# Side-chain replacements in a minibinder against DNA polymerase III subunit chi

Target, the chi subunit of DNA polymerase III from Pseudomonadota: MLQRVDFYILNSHQDQDRWRILSTLLGRQWLKGHRFHIHCRDQNECAELDSFLWQSDITDFLPHHRLDTEFAGDSPITLGHPQSWPEKRDILVNFDLHLPEAMHSFERVLEIVVQDPVWLDAQRDHYRQFKKMGLTPQIHKLG

Starting design, a helical minibinder of 82 residues: SDREEVRRLKREGRRVNDAFYETIAAGPDADDLRRLIRRIERLLAKVEAAYAAMGGRSPKLNMMIGFINWMLRRARKRLAAL

A model of the two together, with the target as the first chain:
């Protein structure tokens, strides 16, 4: 049952900076046994994010897997898109412009927002939707 | 220096991580998996020793230990399934 929402606001205008901050946000949480699902807008974005995380400086060491791999069941971090959802996980990282209906099965939703008009408009809409659900997103400004 | 030791261990970690996925993808037999497990165990011992030498206060090495243990559990699970 969804209980908590966190918005992380970056000072960047570049969409990919949302991806670069993942290891900072997720690192200690997966070590504590939290299981994450990262929801992408489509299959292409899911594949691009997967490649980006493997190509990044491995100083962050995030084990992650797409749901169509043999590793998904034991992975602390899975990646998917609107047609690819895990059975049960704790924390959803939403990279889609829409709030997925599946979000209600997670305990937490995280969103990372950049200074781009499309994403800022989506974030305001998401904020209003969460408020209607009785959830007040916690705002974290990352300088 | 501690920073150079962490960098060295991260480079070795990347090589072991690559070997892990390459081994699993290649349809490994039991000997392949035992060799992989020994390599992961040797890396774990090095990283744990460095972590202790740094007073248990390196967040980067702590994350490495977590990741290495994940690889080890997965490799052992694959071996047990043969």
């Amino acid at each position: 049952m969804l209980q908590r929402v966190d918005f992380y606001i970056l000072n960047s205008h570049q969409d990919q900076d949302r991806w670069r901050i993942l290891s900072t946000l997720l690192g200690r949480q997966w070590l504590k046994g939290h299981r994450f699902h990262i929801h992408c807008r489509d299959q292409n974005e899911c594949a691009e994010l997967d490649s980006f995380l493997w190509q990044s400086d491995i100083t962050d060491f995030l084990p992650h897997h797409r749901l169509d791999t043999e590793f998904a069941g034991d992975s602390p971090i899975t990646l998917g898109h609107p047609q690819s959802w895990p059975e049960k996980r704790d924390i959803l990282v939403n990279f889609d412009l829409h709030l997925p209906e599946a979000m209600h099965s997670f305990e937490r939703v995280l969103e990372i927002v950049v200074q781009d008009p499309v994403w800022l408009d989506a974030q305001r809409d998401h904020y209003r939707q969460f408020k209607k659900m009785g959830l007040t997103p916690q705002i974290h400004k990352l300088g | 220096s501690d920073r150079e030791e962490v960098r060295r261990l991260k480079r070795e970690g990347r090589r072991v991580n690559d070997a892990f996925y390459e081994t699993i993808a290649a349809g490994p037999d039991a000997d392949d998996l035992r060799r992989l497990i020994r390599r992961i165990e040797r890396l774990l011992a090095k990283v744990e020793a460095a972590y202790a030498a740094m007073g248990g206060r390196s967040p980067k090495l702590n994350m490495m230990i977590g990741f290495i243990n994940w690889m080890l559990r997965r490799a052992r699970k694959r071996l047990a399934a043969l």

The site on chi consisted mostly of loops, presenting the aromatic residues Phe61, His65 and Phe71 among the acidic Asp57, Asp60 and Glu70, with Trp54 and Asp74 in helices. The binder lay against it with helices 1 and 3. All structures and binding effects described here were computed, and none was measured. Each variant was built on the current lead, initially the starting design, and compared with it.

## Around the target's Phe71

F20D on helix 1 sent predicted binding down from that of the starting design. The binder's Phe20 had packed against the target's Phe71, whereas the aspartate variant could not be placed reliably on chi. A carboxylate was probably a poor neighbour for an aromatic ring in an already acidic region.

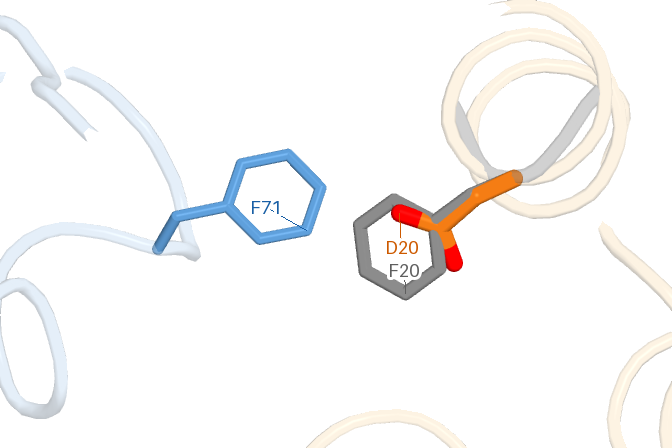
F20D overlaid on the earlier design's pose beside the target's Phe71, with the old side chain gray, the new one orange and target residues blue. Throughout, dashed lines are the polar contacts of just the one model drawn; the text follows the consensus of the predictions, so the two can differ.

I24L was predicted to reduce affinity for the target. The binder's Ile24, one turn along, also rested on chi's Phe71, and leucine left the binding mode uncertain. The two are equally large and similarly hydrophobic, so the position of the branch may have mattered.

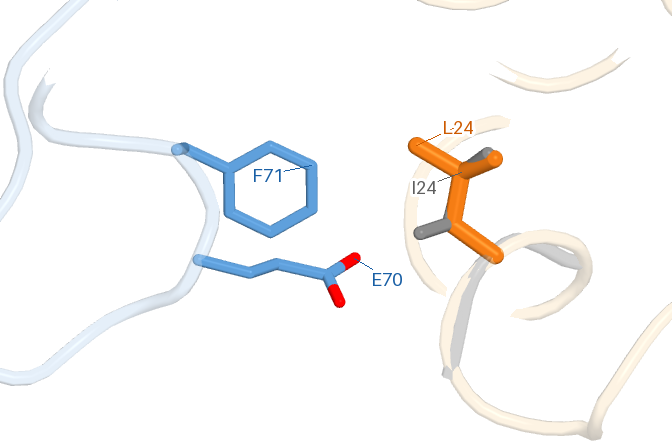
I24L overlaid on the earlier design's pose, with the target's Glu70 and Phe71.

With R74K on helix 3, binding was expected to decrease. The binder's Arg74 had packed on the target's Phe71, hydrogen-bonded to the backbone of Glu70 and formed a salt bridge with Asp74. Lysine gave no dependable model of the complex despite keeping the charge, perhaps because it lacks a broad, flat group to lay against a ring.

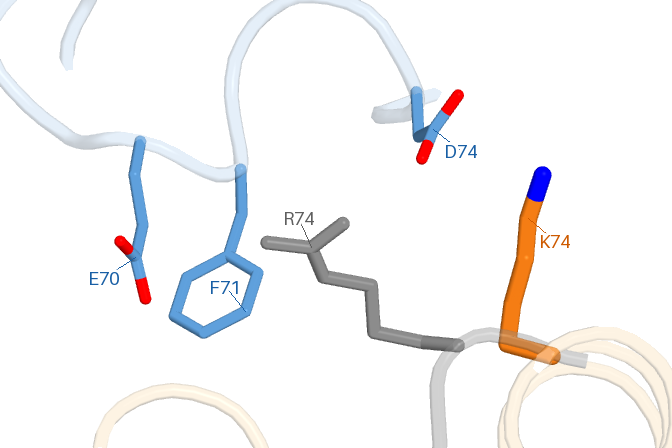
R74K with the target's Glu70, Phe71 and Asp74.

## The target's Phe61 and the nearby rim

K10E on helix 1 placed the binder far above the current lead in predicted binding. Lys10 had packed on the target's Thr59 and Phe61, and glutamate kept only the Phe61 contact. The larger change was on helix 3, where the binder's Lys60 now hydrogen-bonded to the backbone of chi's Asp57, formed a salt bridge with Asp60 and packed on Phe61. The binder's Trp70 meanwhile lost contact with the target's Pro76.

Adding an acid beside an acidic loop seems an unlikely way to gain. One reading is that exchanging a positive charge for a negative one let Lys60 settle against that loop. This variant became the current lead.

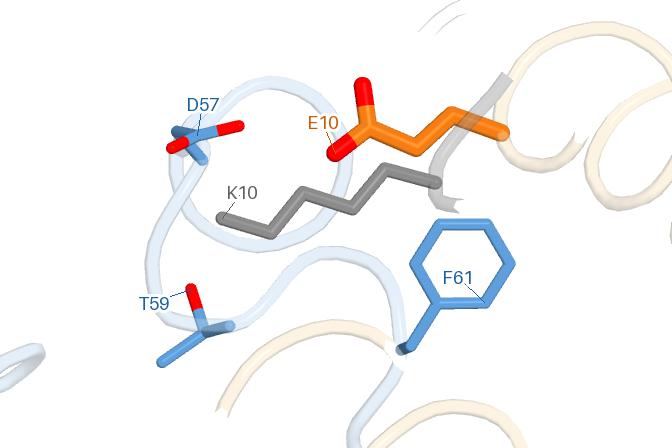
K10E with the target's Asp57, Thr59 and Phe61.

When M64H was introduced into the new lead, predicted binding was greatly weakened. The binder's Met64, on helix 3, had packed against chi's Phe61, and histidine yielded no trustworthy pose. A rigid, polar ring was probably a poor substitute for a flexible, nonpolar chain.

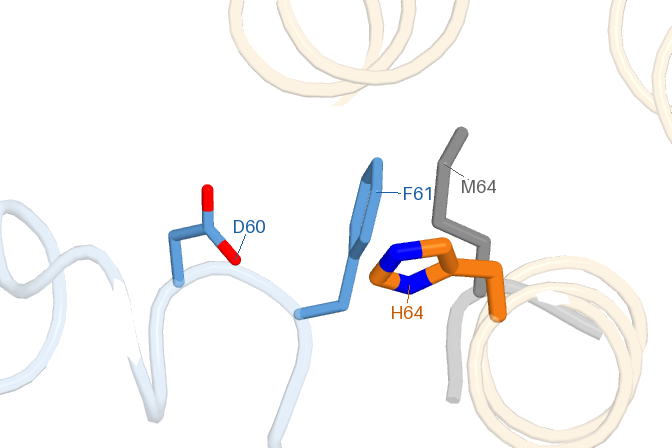
M64H with the target's Asp60 and Phe61.

The binder bearing N62H was modelled to engage chi about as tightly as the current lead did. Asn62, on helix 3, only grazed the target's Leu31, while histidine packed against it. This peripheral contact apparently added little, and the replacement was not kept.

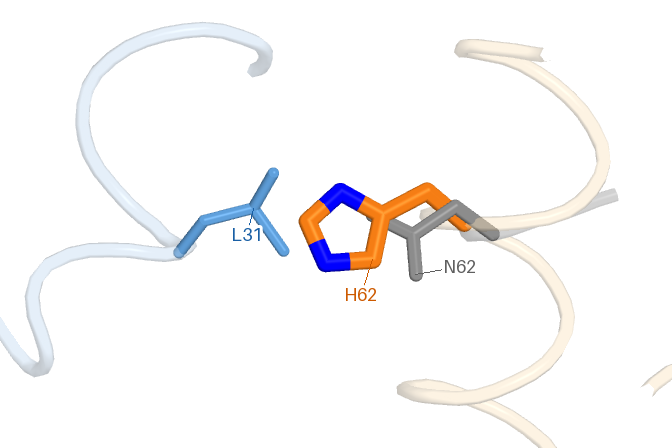
N62H with the target's Leu31.

E10A brought predicted binding sharply down. The binder's Glu10 had lain against chi's Phe61, and with alanine the complex was no longer well defined. Removing the original lysine therefore did not seem sufficient to explain the earlier gain: glutamate's length, its charge or both probably contributed.

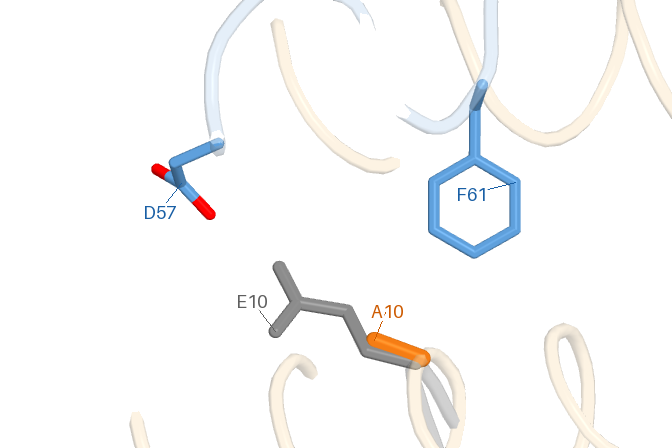
E10A overlaid on the earlier design's pose, with the target's Asp57 and Phe61.

M64W was predicted to cause a large loss of affinity. Where the binder's methionine had fitted against the target's Phe61, tryptophan gave no convincing arrangement of the two proteins. Both a polar ring and a larger, more hydrophobic one had now fared badly, suggesting that the space suited a slim, pliable side chain.

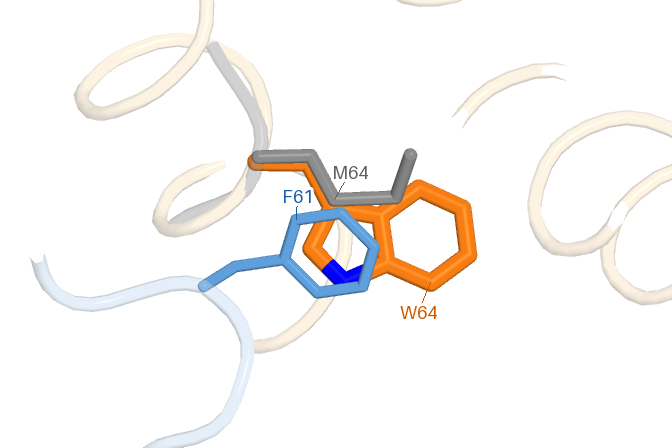
M64W overlaid on the earlier design's pose, with the target's Phe61.

For R14K on helix 1, binding was expected to fall far below that of the current lead. The binder's Arg14, originally paired with chi's Asp57, formed a salt bridge with Asp60 in the lead. Lysine kept that bridge and added packing on Phe61, so the local contacts did not explain the drop. Elsewhere, however, the binder's Met63 lost the target's Leu62, and its Phe67 lost both Trp54 and Leu62. Arginine may have held the binder at an angle that let helix 3 pack fully.

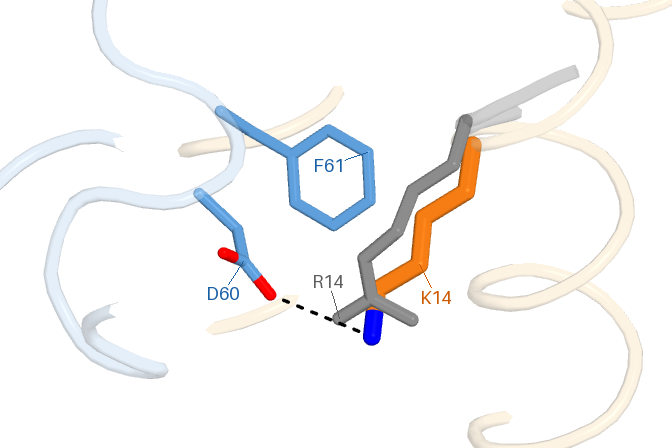
R14K with the target's Asp60 and Phe61.

## The edge near the target's Glu70

A25Y ranked below the current lead in predicted binding. Ala25, on the binder's helix 1, just brushed chi's Glu70, whereas tyrosine packed on Phe71. The new contact did not account for the decline, although a bulky ring may have been awkward to accommodate where several binder residues already converged.

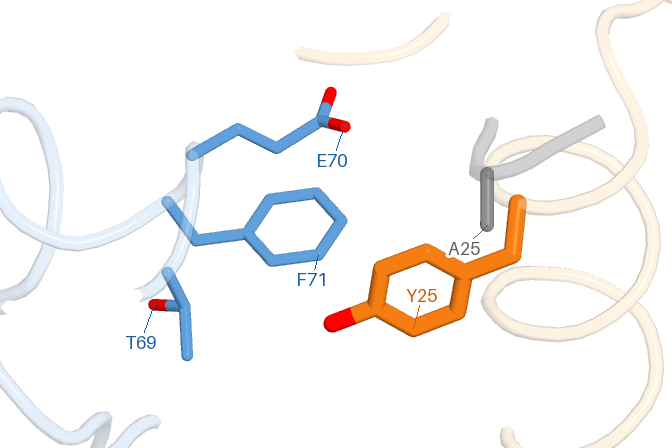
A25Y with the target's Thr69, Glu70 and Phe71.

## The target's Trp54 and the loop at Asp60

Introducing K60R weakened predicted binding substantially. Arginine reproduced the contacts of the binder's Lys60 with chi's Asp57 backbone, Asp60 and Phe61, and added a hydrogen bond to the backbone of Ile58. Yet the binder's Met63 again lost its packing on the target's Leu62. That loss, shared with R14K, suggested that a basic residue's shape could disturb neighbouring hydrophobic packing even while its salt bridge survived.

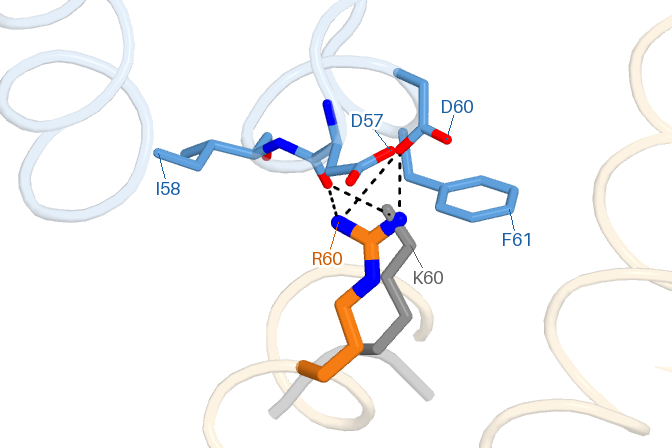
K60R with the target's Asp57, Ile58, Asp60 and Phe61.

The binder carrying N17R was predicted to hold chi more tightly than the current lead did. Asn17, on helix 1, had packed on the target's Phe61. Arginine instead lay against Trp54 and hydrogen-bonded to the backbones of Trp54 and Asp60. Its reach, and a guanidinium group able to donate several hydrogen bonds, plausibly suited backbone carbonyls beside an aromatic ring. The current lead became K10E/N17R.

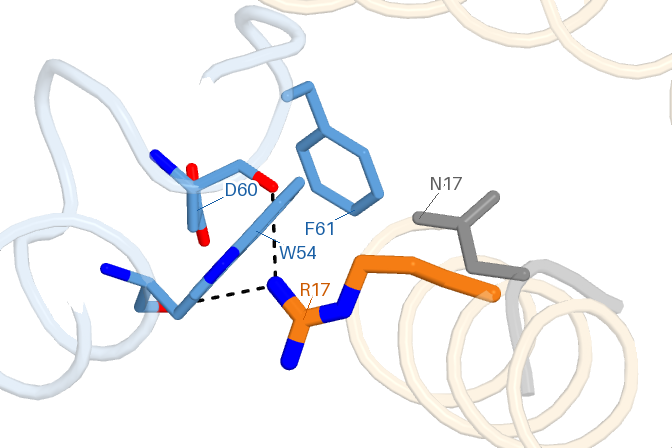
N17R with the target's Trp54, Asp60 and Phe61.

## Helix 3 and the two ends of the site

P59H left predicted binding essentially flat. The binder's Pro59 had no persistent contact with chi, and histidine made only a glancing one with Gly27, while the binder's Met63 lost its packing on the target's Phe61. Neither change seemed to matter much, and proline was retained.

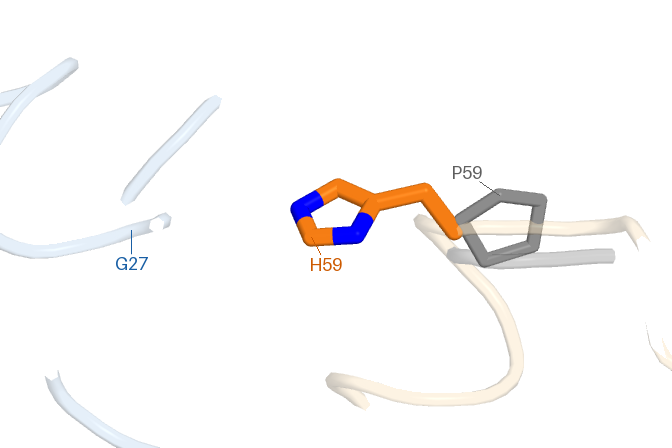
P59H with the target's Gly27.

F20M, back on helix 1, was predicted to preserve affinity. Methionine did not maintain the contact that Phe20 had made with chi's Phe71, while the binder's Arg74 gained a salt bridge with the target's Glu70. That bridge may have compensated, or the ring may have been dispensable. This suggested that the earlier penalty for aspartate owed more to its charge than to the missing ring. The current lead stayed unchanged.

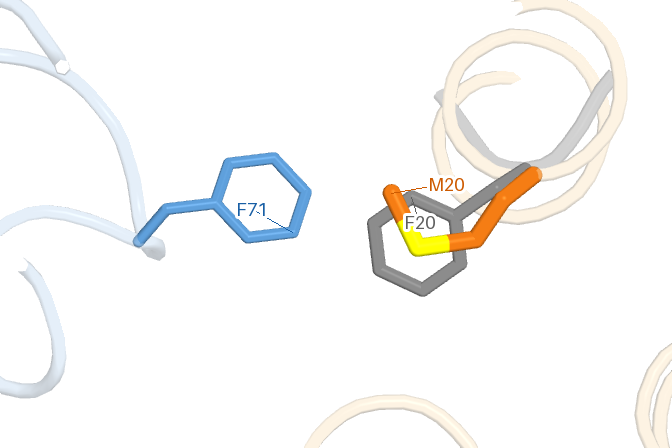
F20M with the target's Phe71.

With R74F, binding was expected to increase over the current lead. In that lead, the binder's Arg74 packed on chi's Phe71 and Asp74 and formed a salt bridge with the latter. Phenylalanine kept both packing contacts without the bridge, and the binder's Arg17 lost its hydrogen bond to the target's Trp54 backbone. Taken with R74K, this implied that a flat packing surface mattered more here than positive charge. The replacement was carried forward, giving K10E/N17R/R74F.

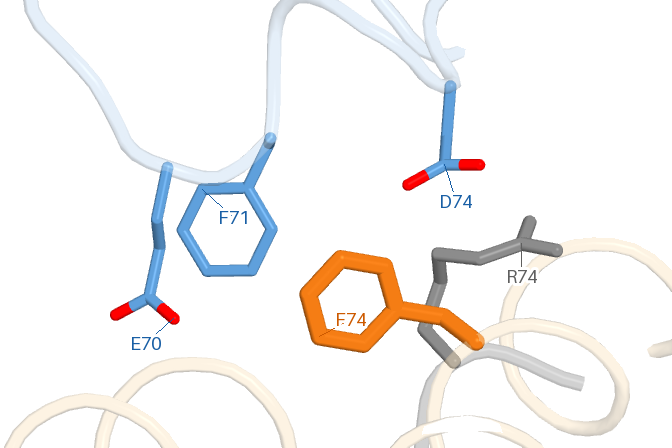
R74F with the target's Glu70, Phe71 and Asp74.

P59K came out level with the current lead in predicted binding. Like proline, lysine found no lasting partner on chi. The binder's Lys60 gained a salt bridge with the target's Asp57, but its Glu10 also came close to that aspartate, so attraction and repulsion may have cancelled. The replacement was not kept.

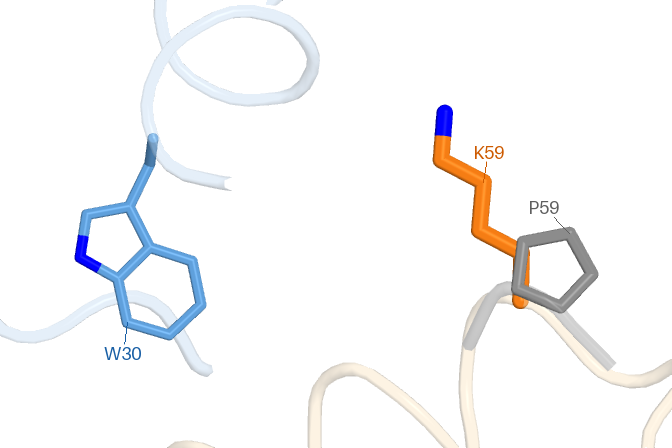
P59K with the target's Trp30.

## What chi wants from a binder

The best design was K10E/N17R/R74F, with a confidently modelled interface and predicted binding far above that of the starting design.

Its sequence: SDREEVRRLEREGRRVRDAFYETIAAGPDADDLRRLIRRIERLLAKVEAAYAAMGGRSPKLNMMIGFINWMLRFARKRLAAL

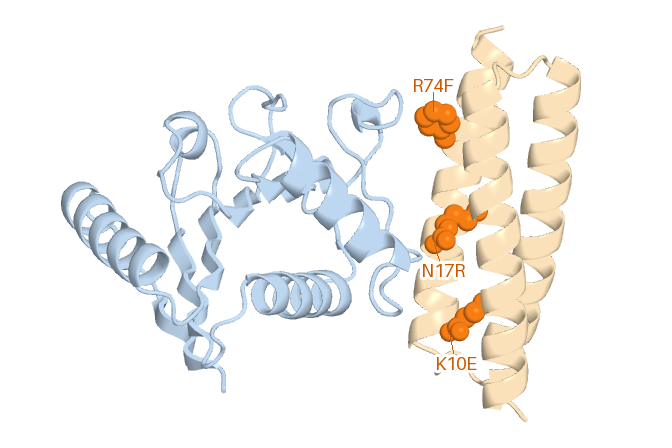
The whole final complex, with the target pale blue, the binder pale orange and side chains that differ from the start as orange spheres.

Around chi's Asp60 and Phe61, the predictions favored particular basic side chains on the binder: arginine at 14 and lysine at 60 for salt bridges, and arginine at 17 to reach Trp54 and the loop backbone. Glutamate was preferred over lysine or alanine at 10, possibly for an indirect reason, since it was not among the final design's contacts.

The hydrophobic centre used the binder's Met63, Met64 and Phe67 against chi's Phe61, with Met63 and Phe67 also covering Leu62. Of these, only position 64 was varied, and it favored flexible methionine. Around the target's Phe71, the predictions favored isoleucine at binder position 24, phenylalanine at 74 and a nonpolar residue at 20. The binder's Tyr21 and Trp70 packed on chi's His65 and Phe71, while its Lys77 and Arg78 paired with the target's Asp74 and Glu70, respectively, though none of these was tested by replacement.

The predictions argued against aspartate at binder position 20, tyrosine at 25 and histidine or tryptophan at 64, and the replacements at 59 and 62 offered no gain. They also disfavored seemingly conservative swaps: leucine for isoleucine at 24, and exchanges between lysine and arginine at 14, 60 and 74.